# Substitutions in a minibinder against tRNA-(Ms[2]io[6]A)-hydroxylase

The target is bacterial tRNA-(Ms[2]io[6]A)-hydroxylase.

Target sequence: MIAYTARVRLLRSPTDPRWTDVALAELDRTLQDHAHCEKKAAASALKLVADHPERAGMVRALAKLAQEELQHFLAVLAELGRRGTPLPPDEGDPYAQALLRQVRGGPRPEDRLVDRLLVGALIEARSCERLWLLAGALPDARLRELYARLAQSEAGHERLFVDLAREVDPGADARLEALAEEEARVVAALPLLPRIH

Starting binder sequence: MSEQLRRQLEMVRQAQLGLDFIEKQLEERGDNLDPKAVKKFYKKRAKKLARVGFGVKGLSDEDNDEDDDILDKALA

Backbone model:
């Protein structure tokens, strides 16, 4: 975890250290989930752009983010290919679903947008933490190097989402604290699975 | 590489070519792009990725607001 990430306290609890063992014991499942997470991140960013096409700065930043997420998807898919492992259809993401249920649905579109961006930041933060855990524990040096590179990129995406939310609403930091507390409850309530999230 | 993986790679490559085109337009034209065109282009790409990766049904090839709920659920 890098020093500036520690100053922005997105995650209120660490991943259970037993998670790394679960993920490594079923590494193909973990890689499959990771590939789907990257593709969903790209599609979600494109949907946010489509929902707010007038916000030119956000359009530029999220279009770039979506490209980076697609490159991450291709890298993970290439590793599945090396292992002879298929990519089955996505099975869903109860972690992301639980966080997205916190998005405000009132009459103010800015509230929904702020919450969508902050949920995005928290998802990126949890992904970043878990990619670093894998980078420290994977048995194969090539996979360790890949996961370290992907984790560094996720930290940049995490910061981007926070910065975009602050541009929408000066109250974003207080809202982030509330959503971060909910994120900690969500992750604690989920079983340990071979999933990035 | 399996046929499923190769097909997914090709679909992602096509999405990336579209993204490269519009990023180039944004760099050249700055903030002068029409919001309706931006919406249409990026919504079409989000739908394509959802179909390929998630098997999402019911998405139209045309720009309509009814697909927003389908996409939001699928991307969760």
């Amino acid at each position: 975890m890098i020093a500036y990430t520690a100053r922005v306290r997105l995650l209120r609890s660490p991943t259970d250290p037993r998670w790394t063992d679960v993920a490594l014991a079923e590494l193909d499942r973990t890689l499959q989930d990771h590939a789907h997470c990257e593709k969903k991140a790209a599609a979600s960013a494109l949907k946010l752009v489509a929902d707010h096409p007038e916000r030119a700065g956000m359009v530029r930043a999220l279009a770039k983010l979506a490209q980076e997420e697609l490159q991450h998807f291709l890298a993970v898919l290439a590793e599945l290919g090396r292992r002879g492992t298929p990519l089955p259809p996505d099975e869903g993401d109860p972690y992301a679903q639980a966080l997205l249920r916190q998005v405000r649905g009132g009459p103010r579109p800015e509230d929904r947008l702020v919450d969508r961006l902050l949920v995005g930041a928290l998802i990126e933060a949890r992904s970043c933490e878990r990619l670093w855990l894998l980078a420290g524990a994977l048995p194969d040096a090539r996979l360790r190097e890949l996961y370290a590179r992907l984790a560094q990129s996720e930290a940049g995406h995490e910061r981007l989402f926070v910065d975009l939310a602050r541009e929408v609403d000066p109250g974003a930091d207080a809202r982030l604290e509330a959503l971060a507390e909910e994120e900690a409850r969500v992750v604690a309530a989920l079983p340990l699975l071979p999933r990035i999230h | 590489m399996s046929e499923q993986l190769r097909r997914q790679l090709e679909m992602v490559r096509q999405a990336q070519l579209g993204l490269d085109f519009i990023e180039k337009q944004l760099e050249e034209r700055g903030d002068n792009l029409d919001p309706k065109a931006v919406k249409k282009f990026y919504k079409k790409r989000a739908k394509k990725l959802a179909r390929v990766g998630f098997g999402v049904k019911g998405l139209s090839d045309e720009d309509n607001d009814e697909d927003d709920d389908i996409l939001d659920k699928a991307l969760a």

All structures and outcomes described here are computed predictions that have not been verified by measurement.

## Tyrosine 42 to lysine

The tyrosine 42 to lysine mutant is predicted to bind less avidly than the starting design, which remains the template for further substitutions. Tyr42, in the binder's second helix, rests against target Leu46, Val49 and Ala50, whereas lysine cannot be placed with confidence. A charged side chain probably suits this nonpolar patch poorly.

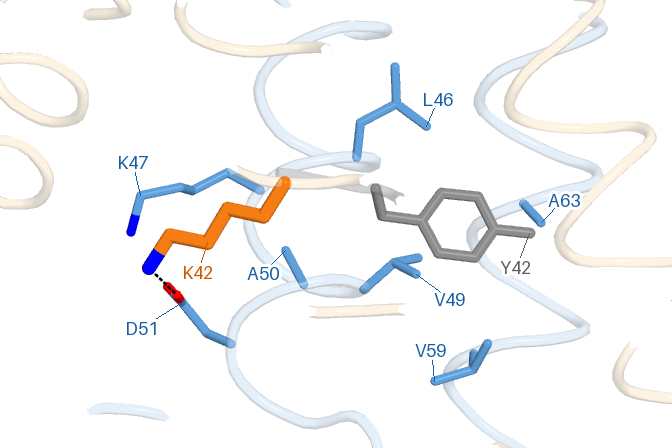
Tyrosine 42 (gray) to lysine (orange), with target residues including Leu46, Val49 and Ala50 in blue. Dashes in these pictures mark polar contacts in a single prediction; the text goes by what most predictions agree on, which may be fewer bonds.

## Leucine 75 to phenylalanine

On changing leucine 75 to phenylalanine, the template is expected to be far outperformed as a binder. Leu75, in the third helix, contacts target Ala43 and Lys47. The ring keeps both and adds Ser44, suggesting that it covers this target helix more fully. Elsewhere, binder Gln16 gains a backbone hydrogen bond with target Gln67. This mutant becomes the template.

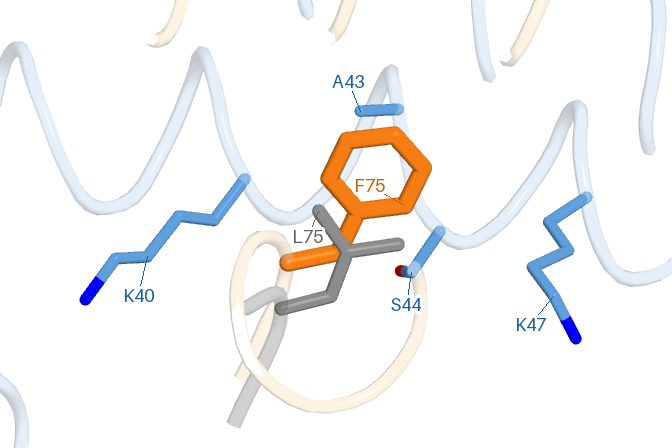
Leucine 75 to phenylalanine, with target Lys40, Ala43, Ser44 and Lys47.

## Leucine 26 to phenylalanine and leucine 49 to methionine

For the mutant combining leucine 26 to phenylalanine and leucine 49 to methionine, predicted affinity improves greatly. In the first helix, Leu26 meets only target Arg60, while Phe26 also reaches Ala56 and Val59. In the second, Met49 settles against target Ala43, which leucine only grazed. Fuller nonpolar packing may explain the gain, but the two contributions cannot be separated. Both substitutions are carried forward.

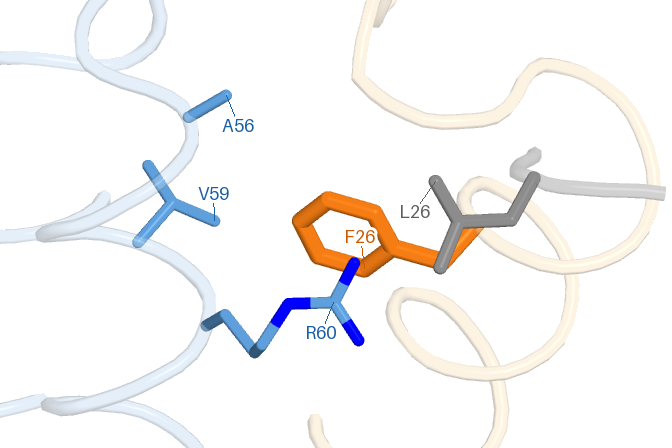
Leucine 26 to phenylalanine, with target Ala56, Val59 and Arg60.

## Leucine 33 to tryptophan and arginine 45 to methionine

The binder receives leucine 33 to tryptophan and arginine 45 to methionine, and modelled binding is impaired. Loop residue Leu33 lies against target Ala56 and Val59; tryptophan keeps Ala56 but trades Val59 for Pro53 and Glu54. Position 45 skims target Leu46 with either side chain. The salt bridge from binder Asp31 to target Arg60 disappears, as does packing between binder Ala15 and target Leu70. The bulky ring may disturb the loop, although neither substitution is tested alone. Neither is kept.

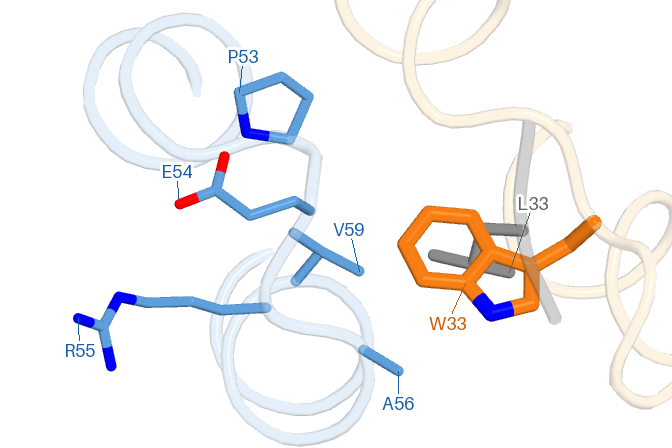
Leucine 33 to tryptophan, with target Pro53, Glu54, Ala56 and Val59.

## Leucine 19 to arginine

The leucine 19 to arginine mutant is predicted to bind about as well as the template, which is retained. This first-helix position keeps its contacts with target Ala63 and Gln67 and adds Lys64. Arginine's long hydrocarbon stem may stand in for leucine.

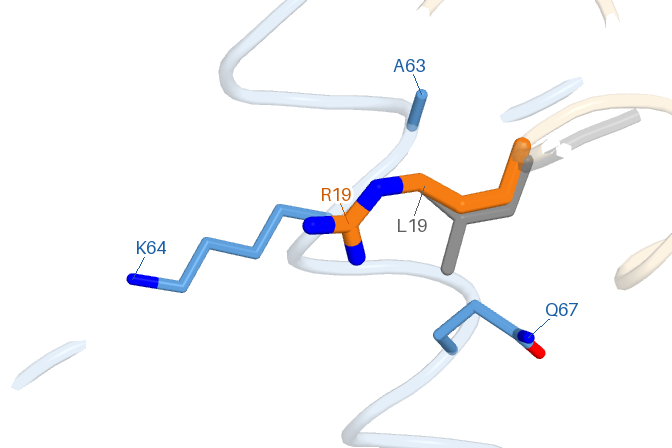
Leucine 19 to arginine, with target Ala63, Lys64 and Gln67.

## Phenylalanine 75 to methionine

Changing phenylalanine 75 to methionine is expected to leave the template the better binder. Methionine holds target Ala43 but gives up Ser44 and Lys47, and binder Asp68 also loses its packing against Lys47. A broad, rigid ring seems to fit this surface better than a slender, flexible chain. Phe75 stays.

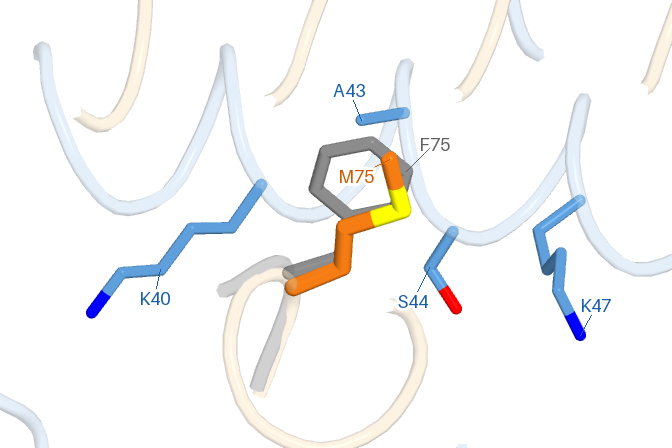
Phenylalanine 75 to methionine, with target Ala43, Ser44 and Lys47.

## Leucine 5 to valine

For the leucine 5 to valine mutant, computed affinity holds steady. Leu5, near the binder's amino terminus, touches target Leu77, while the shorter valine makes no lasting contact. Binder Asp72 gains a salt bridge to target Arg112, so the lost packing may be either minor or offset. The template is unchanged.

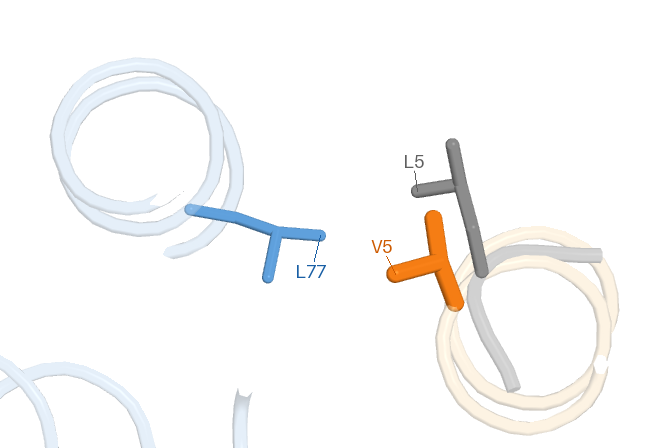
Leucine 5 to valine, with target Leu77.

## Glutamine 8 to isoleucine

The next substitution is glutamine 8 to isoleucine, and a large impairment of predicted binding follows. Gln8, in the first helix, hydrogen-bonds to target Lys39 and lies against Phe73 and Leu87. Isoleucine contacts Phe73 and Leu77, but its side chain cannot form hydrogen bonds. The loss of glutamine's amide and reach probably matters, and new salt bridges from binder Asp72 to target Arg112 and Arg116 do not make up the difference. Gln8 is retained.

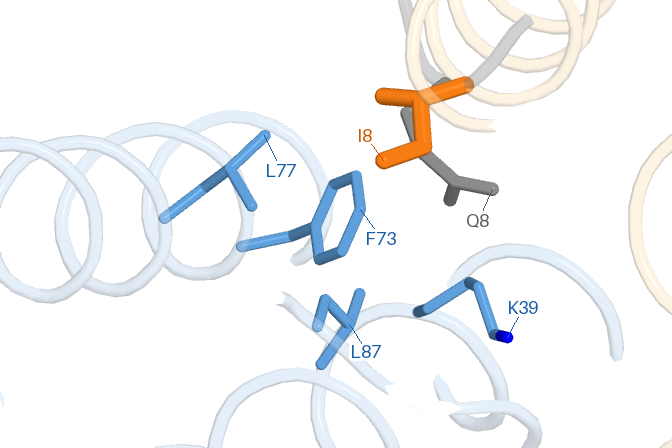
Glutamine 8 to isoleucine, with target Lys39, Phe73, Leu77 and Leu87.

## Leucine 9 to tyrosine

The leucine 9 to tyrosine mutant is expected to bind about as avidly as the template. Leu9, in the first helix, only brushes target Leu74, whereas tyrosine lies across Leu74 and Leu77. The contacts do not explain why this added packing brings no benefit. The substitution is not adopted.

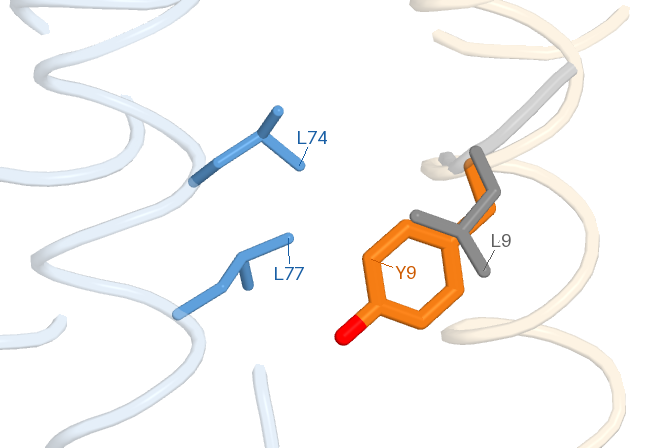
Leucine 9 to tyrosine, with target Leu74 and Leu77.

## Glutamine 4 to glutamate

With glutamine 4 to glutamate, the template is matched in modelled binding. Gln4, early in the first helix, hydrogen-bonds to the backbone of target Leu87. Glutamate loses that bond and makes only glancing contact with Leu87 and Pro88, which suggests that the bond contributes little. The template keeps Gln4.

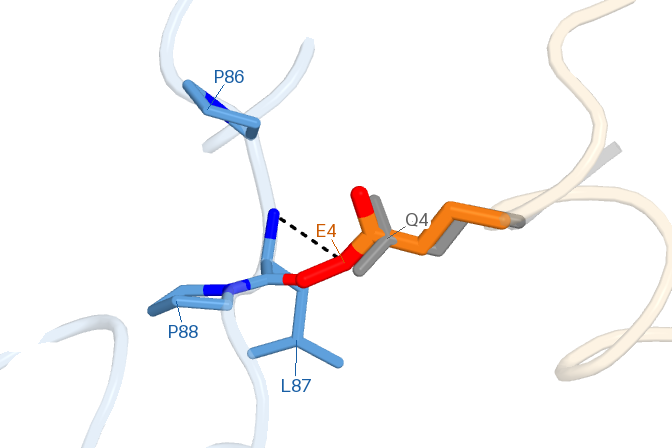
Glutamine 4 to glutamate, with target Pro86, Leu87 and Pro88.

## Tyrosine 42 to isoleucine

For the tyrosine 42 to isoleucine mutant, predicted affinity improves. Isoleucine covers the same target residues as tyrosine: Leu46, Val49 and Ala50. Binder Leu19 now also reaches target Leu46 and Ala66, and binder Gln16 hydrogen-bonds to target Gln67, although binder Ile22 loses target Val59. A compact nonpolar side chain may let the neighboring first helix seat better. This mutant becomes the template.

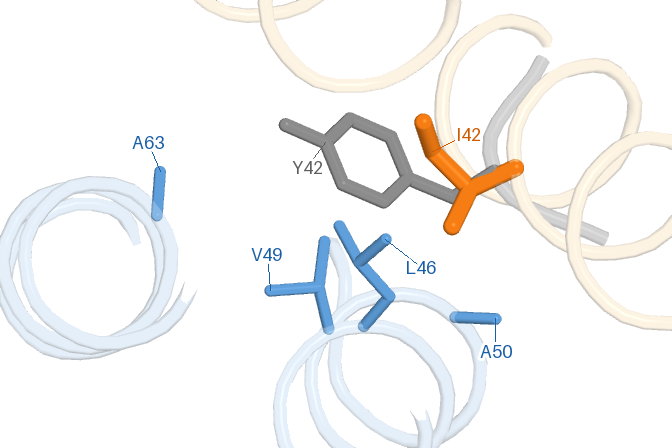
Tyrosine 42 to isoleucine, with target Leu46, Val49, Ala50 and Ala63.

## Glutamine 4 to arginine and lysine 48 to glutamine

The binder receives glutamine 4 to arginine and lysine 48 to glutamine, with no net effect on computed binding. Arg4 exchanges the hydrogen bond to target Leu87 for contact with Pro89, again suggesting a tolerant position. Neither side chain at position 48, in the second helix, engages the target consistently. The template is unchanged.

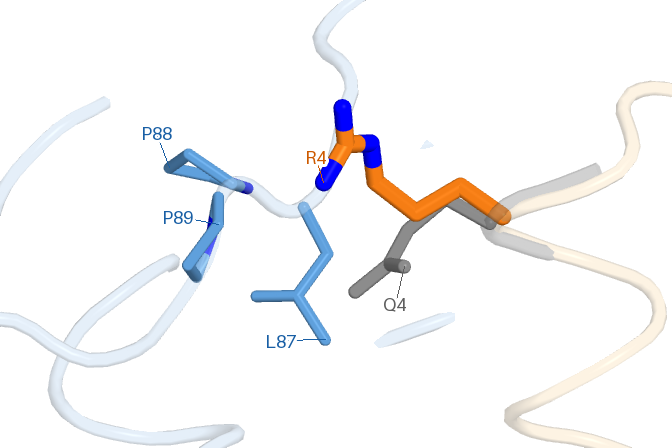
Glutamine 4 to arginine, with target Leu87, Pro88 and Pro89.

## Leucine 19 to histidine

The leucine 19 to histidine mutant is predicted to bind much like the template. Histidine retains target Ala63 and Gln67 but loses Leu46 and Ala66. Those lost contacts therefore seem dispensable and may not account for the gain with Ile42. Leu19 stays.

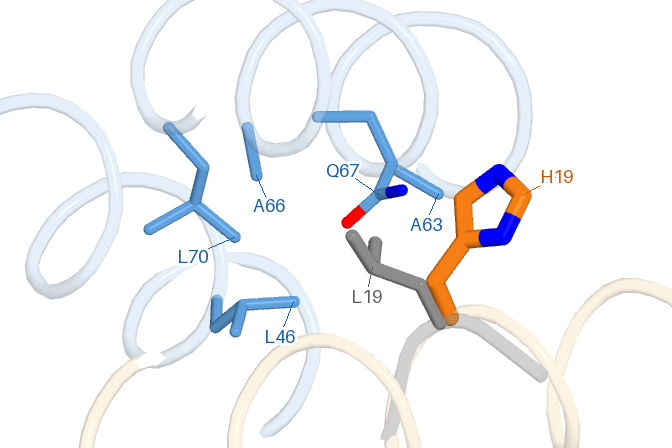
Leucine 19 to histidine, with target Leu46, Ala63, Ala66 and Gln67.

## Methionine 11 to phenylalanine and proline 35 to alanine

With methionine 11 to phenylalanine and proline 35 to alanine, the mutant is expected to equal the template as a binder. In the first helix, Phe11 keeps target Lys39 but exchanges Phe73 for Ala43, which binder Phe54 relinquishes. In the second, Ala35 meets target Pro53 and Glu54 as proline did. Packing appears mostly redistributed, and neither substitution is carried forward.

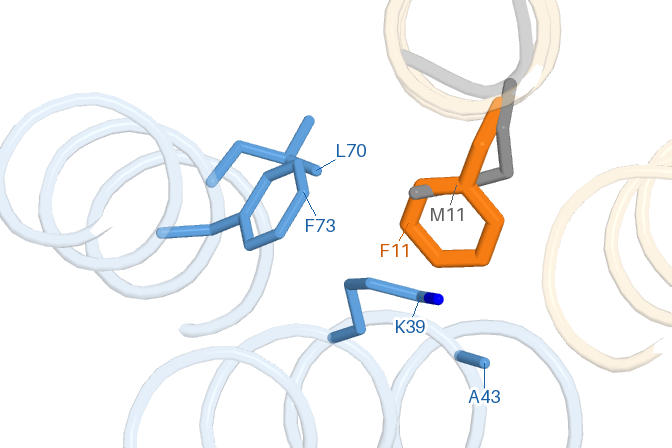
Methionine 11 to phenylalanine, with target Lys39, Ala43, Leu70 and Phe73.

## Aspartate 68 to serine

For the aspartate 68 to serine mutant, predicted affinity is essentially unchanged. Asp68, in the third helix, forms a salt bridge with target Lys47 but sits near the like charge of target Asp51. Serine hydrogen-bonds to Lys47 instead, so weaker attraction and relieved repulsion may cancel. The template is retained.

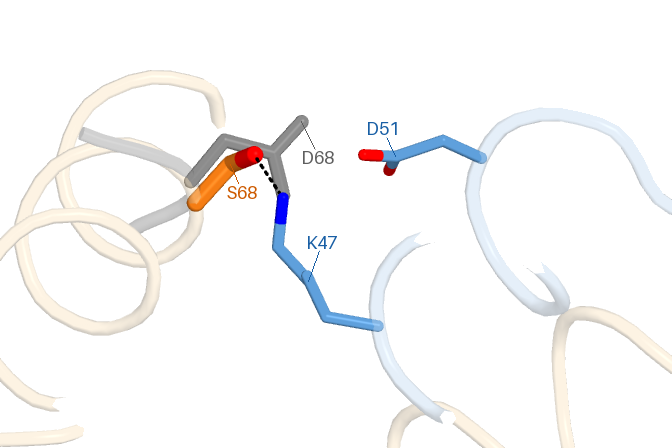
Aspartate 68 to serine, with target Lys47 and Asp51.

## Final design and target preferences

The best design combines leucine 26 to phenylalanine, tyrosine 42 to isoleucine, leucine 49 to methionine and leucine 75 to phenylalanine. It is predicted to bind far better than the starting design, through a confidently modelled interface.

Final sequence: MSEQLRRQLEMVRQAQLGLDFIEKQFEERGDNLDPKAVKKFIKKRAKKMARVGFGVKGLSDEDNDEDDDILDKAFA

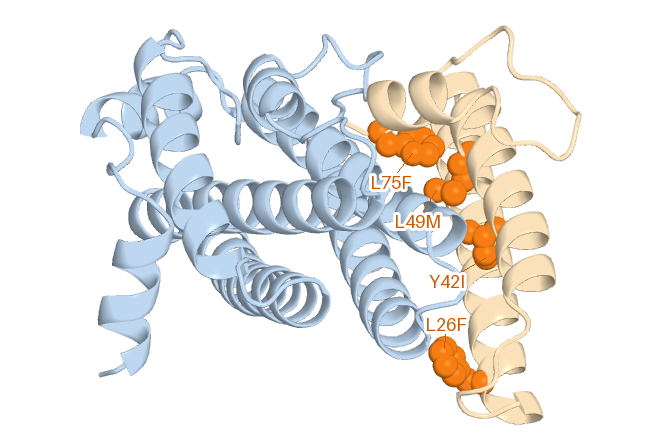
The final complex, with the target pale blue, the binder pale orange and side chains that differ from the start as orange spheres.

The predictions favor nonpolar side chains shaped to the target's helices. Binder position 75 does best with an aromatic ring across target Ala43, Ser44 and Lys47, and position 42 with a compact hydrophobic residue against target Leu46, Val49 and Ala50. Binder Phe26 and Met49 are favored as a pair. Position 8 favors glutamine, which combines packing with a hydrogen bond to target Lys39. Binder positions 4, 5, 9, 19 and 68 tolerate the substitutions tried, as do 11, 35 and 48 within paired mutants.

The predictions argue against lysine at 42, isoleucine at 8, leucine or methionine at 75, and tryptophan at 33 combined with methionine at 45. Added hydrophobic bulk or extra salt bridges do not by themselves ensure stronger predicted binding.